Scientist: The target is a PD(D/E)XK endonuclease domain-containing protein from Phenylobacterium sp.

Target sequence: MTRLETWATPGVPDVVIQDELGLFHFVELKHTGGKAIELSPHQVTWMDLHKNGSAWILVRQSKAKQTDTVRVYHASKAIDVRMEGTDCSPDLFVEAPYNWDEIMGLICPIRSHIRGESNNLTEELRHGV

Starting minibinder: MKETEKKEVNKYIKKIINLIFEMKENKDEEAKKEYKKKLKKLGAEVTDDKAFINIKKVIKALQ

Structure prediction before any mutation:
Amino acid sequence: MTRLETWATPGVPDVVIQDELGLFHFVELKHTGGKAIELSPHQVTWMDLHKNGSAWILVRQSKAKQTDTVRVYHASKAIDVRMEGTDCSPDLFVEAPYNWDEIMGLICPIRSHIRGESNNLTEELRHGV
Amino acid sequence: MKETEKKEVNKYIKKIINLIFEMKENKDEEAKKEYKKKLKKLGAEVTDDKAFINIKKVIKALQ
Repeated sequence: MTRLETWATPGVPDVVIQDELGLFHFVELKHTGGKAIELSPHQVTWMDLHKNGSAWILVRQSKAKQTDTVRVYHASKAIDVRMEGTDCSPDLFVEAPYNWDEIMGLICPIRSHIRGESNNLTEELRHGV
Repeated sequence: MKETEKKEVNKYIKKIINLIFEMKENKDEEAKKEYKKKLKKLGAEVTDDKAFINIKKVIKALQ
């Protein structure tokens, strides 16, 4: 029931990534030629319901005679993004040519467990080491 | 996952996301079918103009 409704429910993001650990990351994709970032009320509601998880809004801005940019916003900012557009402070701001490793490091961190570490990596990440 | 595999996965996801941007910009439903074929070749599962990416499948496709 919920899985079917999730994919058919209004506001569901454009992209879902399941990482190597089986965790889900959701990305809404927006392209704007200006300040406004068009999020439907359903998209805002969906993002607010998922603001405690890995849900993101990736906004590409293309303005004439300016370098293209990407802004990444966490779902917790969805209301502000709808109201303020690109005036809302992003969690990540990059100019073309985009460093996709940086973008993915925020949206879907693919952690290396190869430092000889155990599968107890959540604890290590919380300690900042 | 090795750092080289991580970078290759990120490049693959970049290609997928760029294709989704192009598909969303296209008003031609027949052209969207071609984008969906390209997305499926890259390992994305496409349903209702939305894409599901399984990183384990991406890693397998890179092998």

All structures and binding effects here come from computation rather than measurement.

What happens when the binder's Phe21, in helix 1, changes to Trp?

Colleague: Computed binding goes up. Phe lies against target Leu29, Lys30, His31, Leu58 and Arg60. Trp gives up His31 but reaches Val70 and Trp100, and hydrogen-bonds to the Lys30 backbone. Its larger ring probably fills this mostly hydrophobic site better, while supplying an NH that Phe lacks. The change is kept.

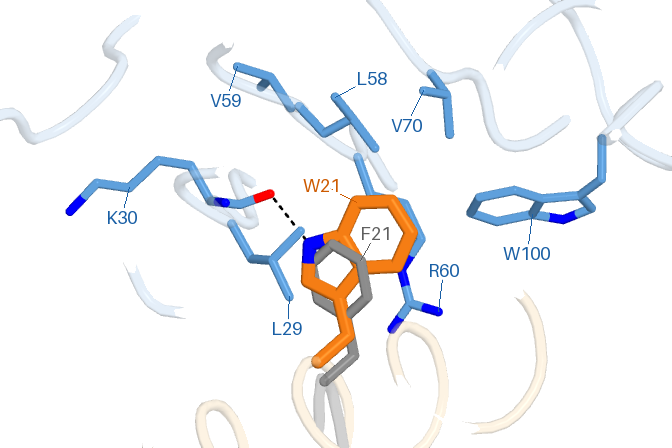
Phe21 to Trp near target Leu29, Lys30, Val70 and Trp100, with the old side chain gray, the new one orange and target residues blue. These views use one predicted model apiece and draw its polar contacts as dashes; some don't hold up in repeat predictions, and the text doesn't count them.

Scientist: And adding Lys2 to Thr, Asn10 to Tyr and Ala51 to Val?

Colleague: This candidate is expected to be a stronger binder. In helix 1, Tyr10 trades Asn's hydrogen bond with target Asp101 for bonds to the Cys108 and Ile110 backbone, keeping Met104 and also leaning on Ile110. Loop residue 2 only grazes the target either way, and Val51 preserves strand 2's backbone pairing with target Asp14 and Val16. Tyr's reach is a plausible cause, though it isn't isolated. All three changes carry forward into the best design so far.

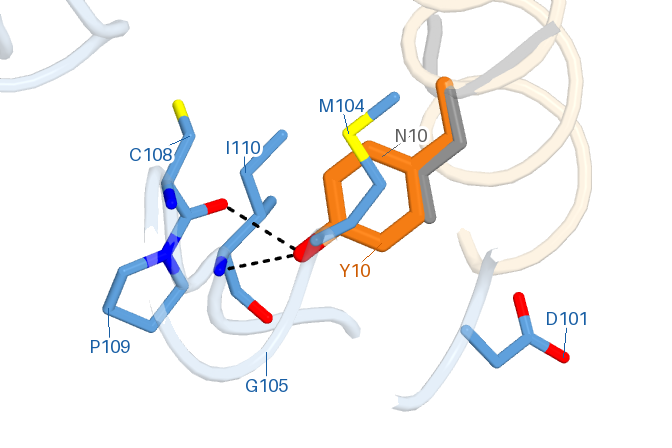
Asn10 to Tyr, with target Asp101, Met104, Cys108 and Ile110.

Scientist: What about Asn54 to Asp, in strand 2?

Colleague: Computed binding holds steady. Either residue merely brushes target Gln18, so the added charge seems to matter little. It isn't kept.

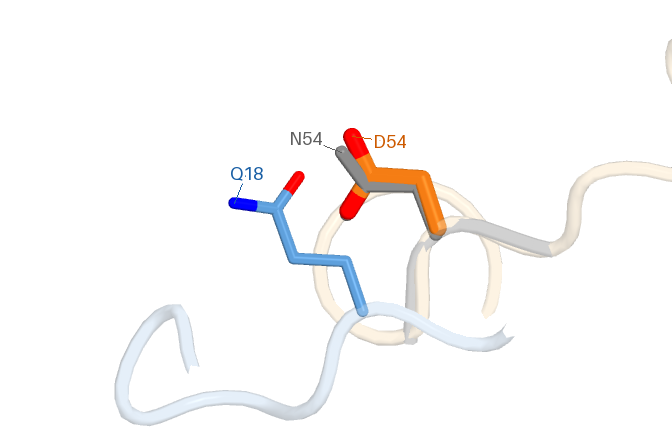
Asn54 to Asp beside target Gln18.

Scientist: Suppose Asn54 to Asp comes with Glu3 to Lys and Asn18 to Met, both in helix 1.

Colleague: The prediction is about the same, so none is retained. Lys3 loses Glu's hydrogen bond to target Ser112 but meets Ile114. Met18 rests on target Trp100, which Asn hardly reached, while Asp54 stays peripheral. The binder's Phe52 also leaves target Phe24, so gains and losses may cancel.

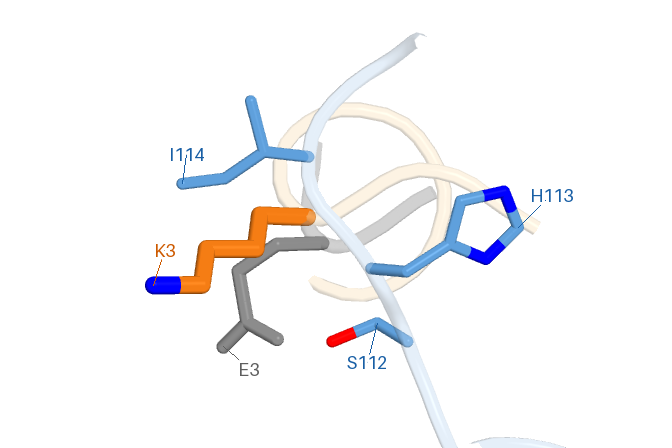
Glu3 to Lys, with target Ser112, His113 and Ile114.

Scientist: How does Ile20 to Leu fare in helix 1?

Colleague: Computed binding hardly moves, and Ile stays. Both isomers sit against target Leu29, apparently serving equally well as hydrophobic partners.

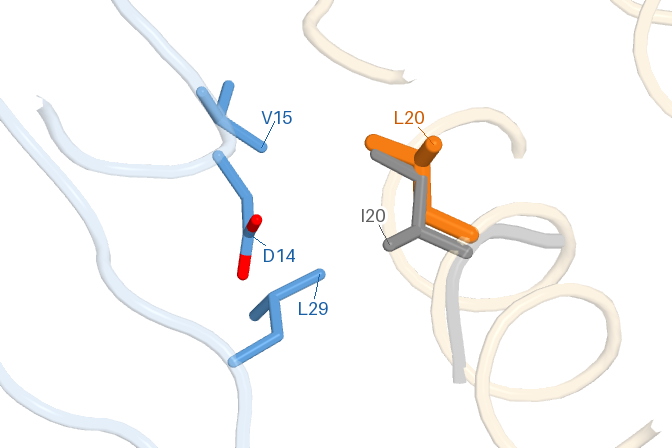
Ile20 to Leu, with target Asp14, Val15 and Leu29.

Scientist: Now take Lys14 to Leu, Phe52 to Trp and Ile55 to Tyr.

Colleague: That is expected to be a much weaker binder, and it is dropped. Leu14 still meets target Trp100, Trp52 adds target Thr2, and Tyr55, in helix 3, extends to target Glu20, Cys108 and Ile110. However, the binder's Met1 and Glu3 lose hydrogen bonds to target His113 and Ser112. The bulkier rings might crowd the binder's N-terminus, but the contacts don't explain so large a fall.

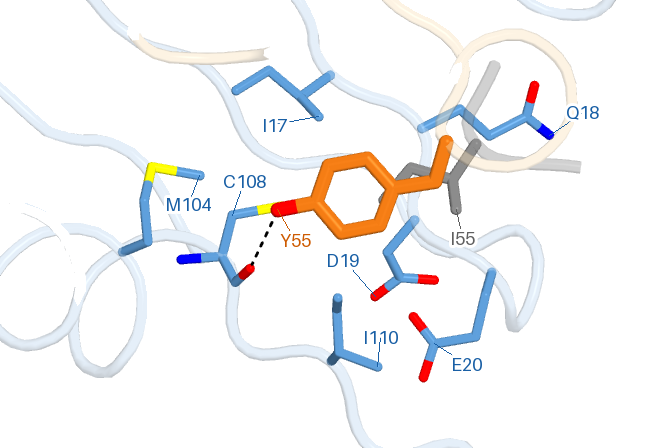
Ile55 to Tyr, with target Ile17, Glu20, Cys108 and Ile110.

Scientist: What of Ile13 to Thr, Glu25 to Asp and Ile53 to Leu?

Colleague: Computed binding goes down, so these are set aside. In helix 1, Thr13 keeps target Met104 but loses target Ile17, while Asp25 gains a hydrogen bond to target His31. Leu53 preserves the strand contacts. The binder's Tyr10 also loses its bonds to the target backbone. A small polar Thr may suit this hydrophobic patch poorly, though it shares the candidate with other changes.

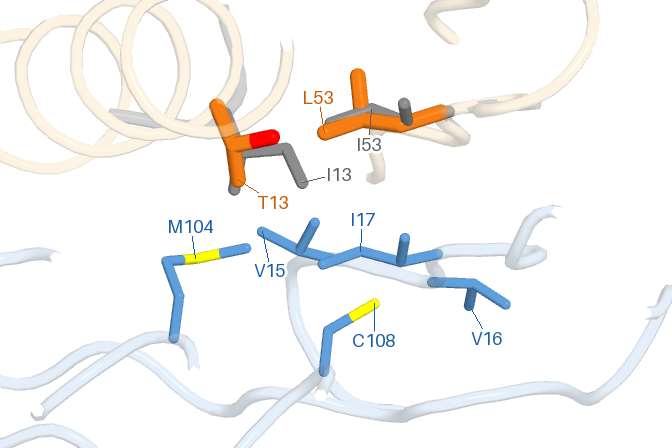
Ile53 to Leu and Ile13 to Thr, with target Val15, Ile17 and Met104.

Scientist: And Lys14 to Gly alone?

Colleague: No real difference is predicted, and Lys remains. Gly nearly abandons target Trp100, while the binder's Lys7 and Tyr10 pick up target Asp101. The Lys14 side chain looks dispensable.

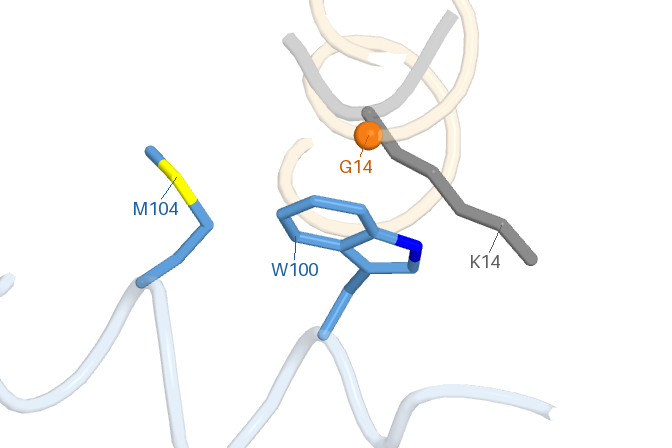
Lys14 to Gly, with target Trp100 and Met104.

Scientist: What does Glu3 to Lys do by itself?

Colleague: It leaves computed binding level and isn't adopted. The hydrogen bonds to target Ser112 and His113 disappear, suggesting they contribute little.

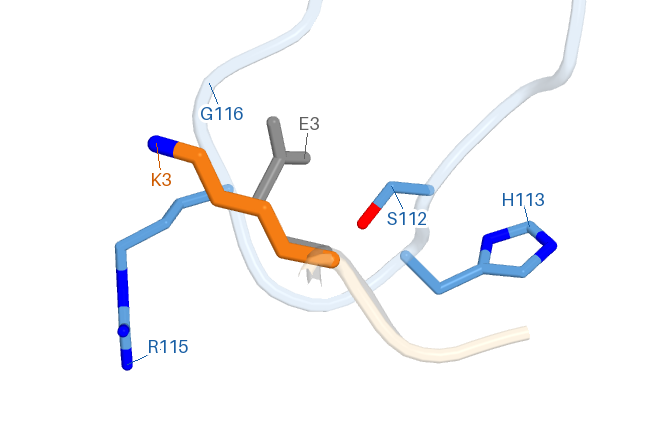
Glu3 to Lys, with target Ser112, His113 and Arg115.

Scientist: And Glu3 to Lys together with Ile13 to Leu and Ile20 to Leu?

Colleague: This is expected to match the best design so far, which stands. Lys3 again exchanges target Ser112 for Ile114. Leu13 holds target Ile17 and Met104, and Leu20 holds Leu29, so similarly sized hydrophobic residues appear interchangeable here.

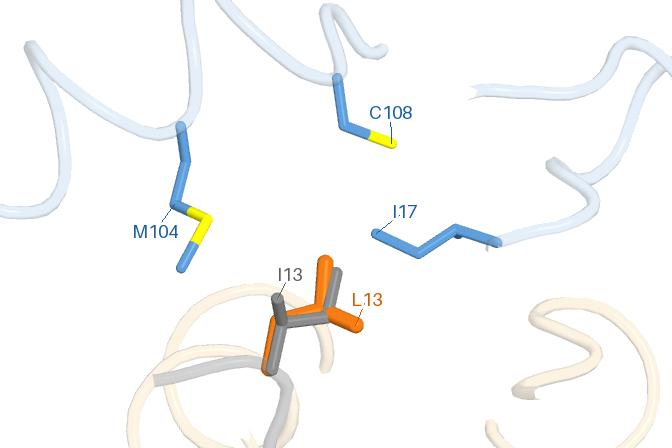
Ile13 to Leu, with target Ile17, Met104 and Cys108.

Scientist: How about Lys6 to Thr, Lys14 to Gly and Asn54 to Asp?

Colleague: Computed binding is essentially unchanged, and nothing carries over. Thr6, in helix 1, still touches target Ile110 but loses the hydrogen bond to its backbone and the contact with Ser112. Gly14 and Asp54 scarcely reach the target. The binder's Met1 and Glu3 lose bonds too, so this end seems forgiving.

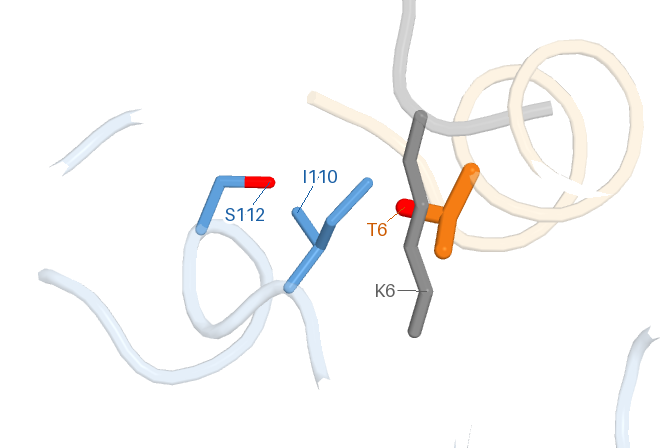
Lys6 to Thr beside target Ile110 and Ser112.

Scientist: What follows from Met1 to Ile, Lys14 to Glu and Glu45 to Tyr?

Colleague: A weaker binder is expected, so they are discarded. Ile1 retains Met's contacts, and Glu14 adds a hydrogen bond to target Trp100. In strand 1, Glu45 only skims target Arg3, and Tyr finds no lasting partner. The binder's Tyr10 loses its bond to target Cys108, but the contacts offer no clear cause.

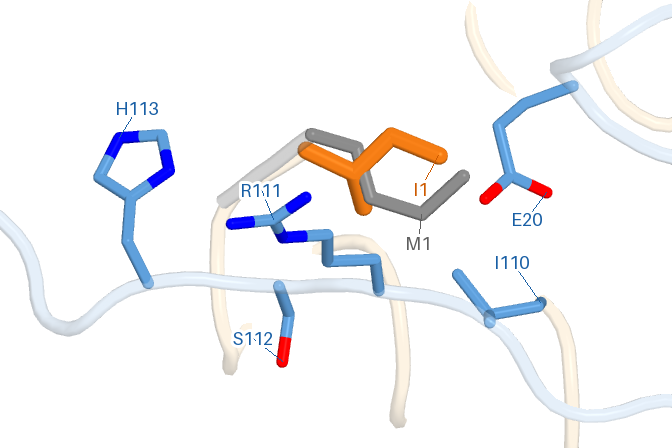
Met1 to Ile, with target Glu20, Ile110 and His113.

Scientist: Consider Glu3 to Lys, Lys24 to His and Phe52 to Met.

Colleague: Computed binding stays about where it was, and they aren't kept. Lys3 makes only glancing contact. In helix 1, His24 retains the hydrogen bond to the target's Leu29 backbone but forfeits salt bridges with Asp14 and Glu28. Relief from repulsion by target Lys30 may compensate. Met52 keeps target Val16 while losing Gln18 and Phe24.

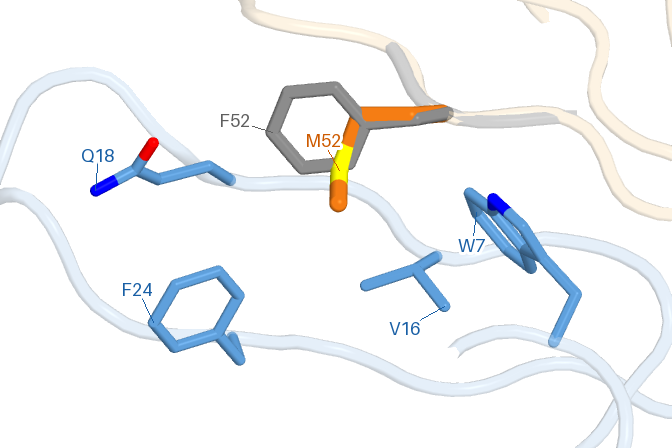
Phe52 to Met, with target Val16, Gln18 and Phe24.

Scientist: What about Val9 to Ile, Lys14 to Tyr and Ile20 to Gly, all in helix 1?

Colleague: Down goes computed binding, and the candidate is dropped. Ile9 still meets target Ile110, and Tyr14 adds target Tyr98 to Trp100, but Gly20 almost loses target Leu29. Gly removes hydrophobic surface and can destabilize a helix, making it a suspect, though an unconfirmed one.

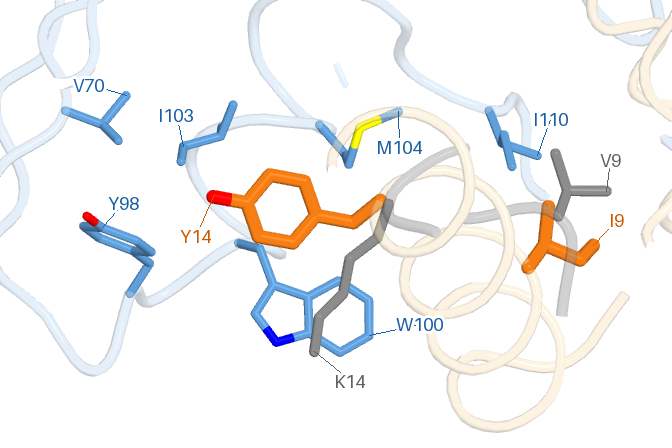
Lys14 to Tyr and Val9 to Ile, with target Tyr98, Trp100 and Ile110.

Scientist: And Tyr10 to Arg, Phe52 to Ile and Ile53 to Val?

Colleague: This one is expected to bind more weakly and isn't retained. Arg10 forms a salt bridge with target Asp101 but surrenders Tyr's hold on Cys108 and Ile110. Ile52 leaves target Val16, Gln18 and Phe24 for Trp7, and the shorter Val53 loses target Val15. The new charge pair apparently cannot repay the combined losses.

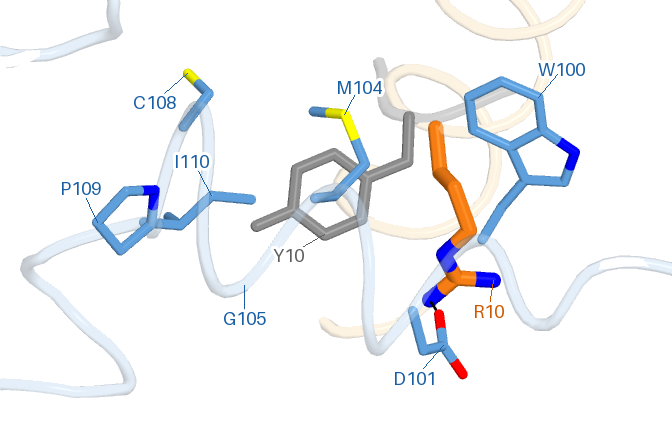
Tyr10 to Arg, with target Asp101, Met104, Cys108 and Ile110.

Scientist: What happens with Lys24 to Tyr, Glu25 to Leu and Phe52 to Arg?

Colleague: Computed binding goes down sharply, so these are discarded. Tyr24 hydrogen-bonds to target Asp14 but loses the salt bridges and the bond to Leu29's backbone. Leu25 still touches target His31. Arg52 gives up Phe's side-chain contacts for a backbone pairing with target Gln18. The binder shifts position, and its Lys50 loses target Val12 and Asp14. A charge beside target Val16 and Phe24 may be unwelcome, but no single change can be blamed.

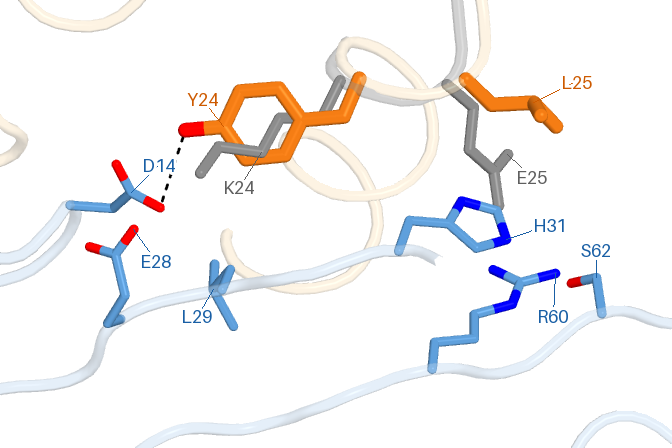
Lys24 to Tyr and Glu25 to Leu, with target Asp14, Glu28, Leu29 and His31.

Scientist: Which design is best overall?

Colleague: The one combining Phe21 to Trp, Lys2 to Thr, Asn10 to Tyr and Ala51 to Val. It is expected to be a far stronger binder than the start, with a confidently predicted interface.

Final sequence: MTETEKKEVYKYIKKIINLIWEMKENKDEEAKKEYKKKLKKLGAEVTDDKVFINIKKVIKALQ

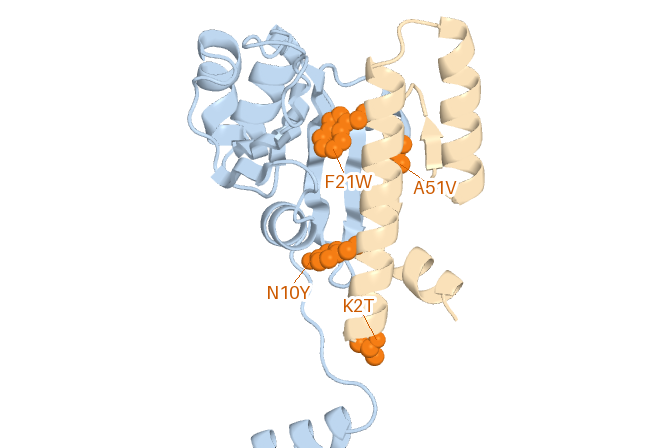
The whole final complex, with the target pale blue, the binder pale orange and side chains that differ from the start as orange spheres.

Scientist: So what does this target want from a binder?

Colleague: The predictions favor a helix and a strand working together. On the helix, Trp21 has the clearest support, nestling among target Leu29, Leu58, Val70 and Trp100 while bonding to the Lys30 backbone. They also favor Tyr10 reaching target Cys108 and Ile110, Ile or Leu at binder positions 13 and 20, and Lys or His at 24, bonding to the target's Leu29 backbone. Binder residues 51 to 55 should keep their backbone pairing with target Asp14, Val16 and Gln18, with Phe or Met at 52 and a hydrophobe such as Ile at 53.

Binder positions 3 and 54 look tolerant, and 14 can lose its side chain. The predictions disfavor combinations that shrink 13 or 20, put Arg at 10 or 52, or enlarge 52 and 55 together, although none of those changes is tested alone.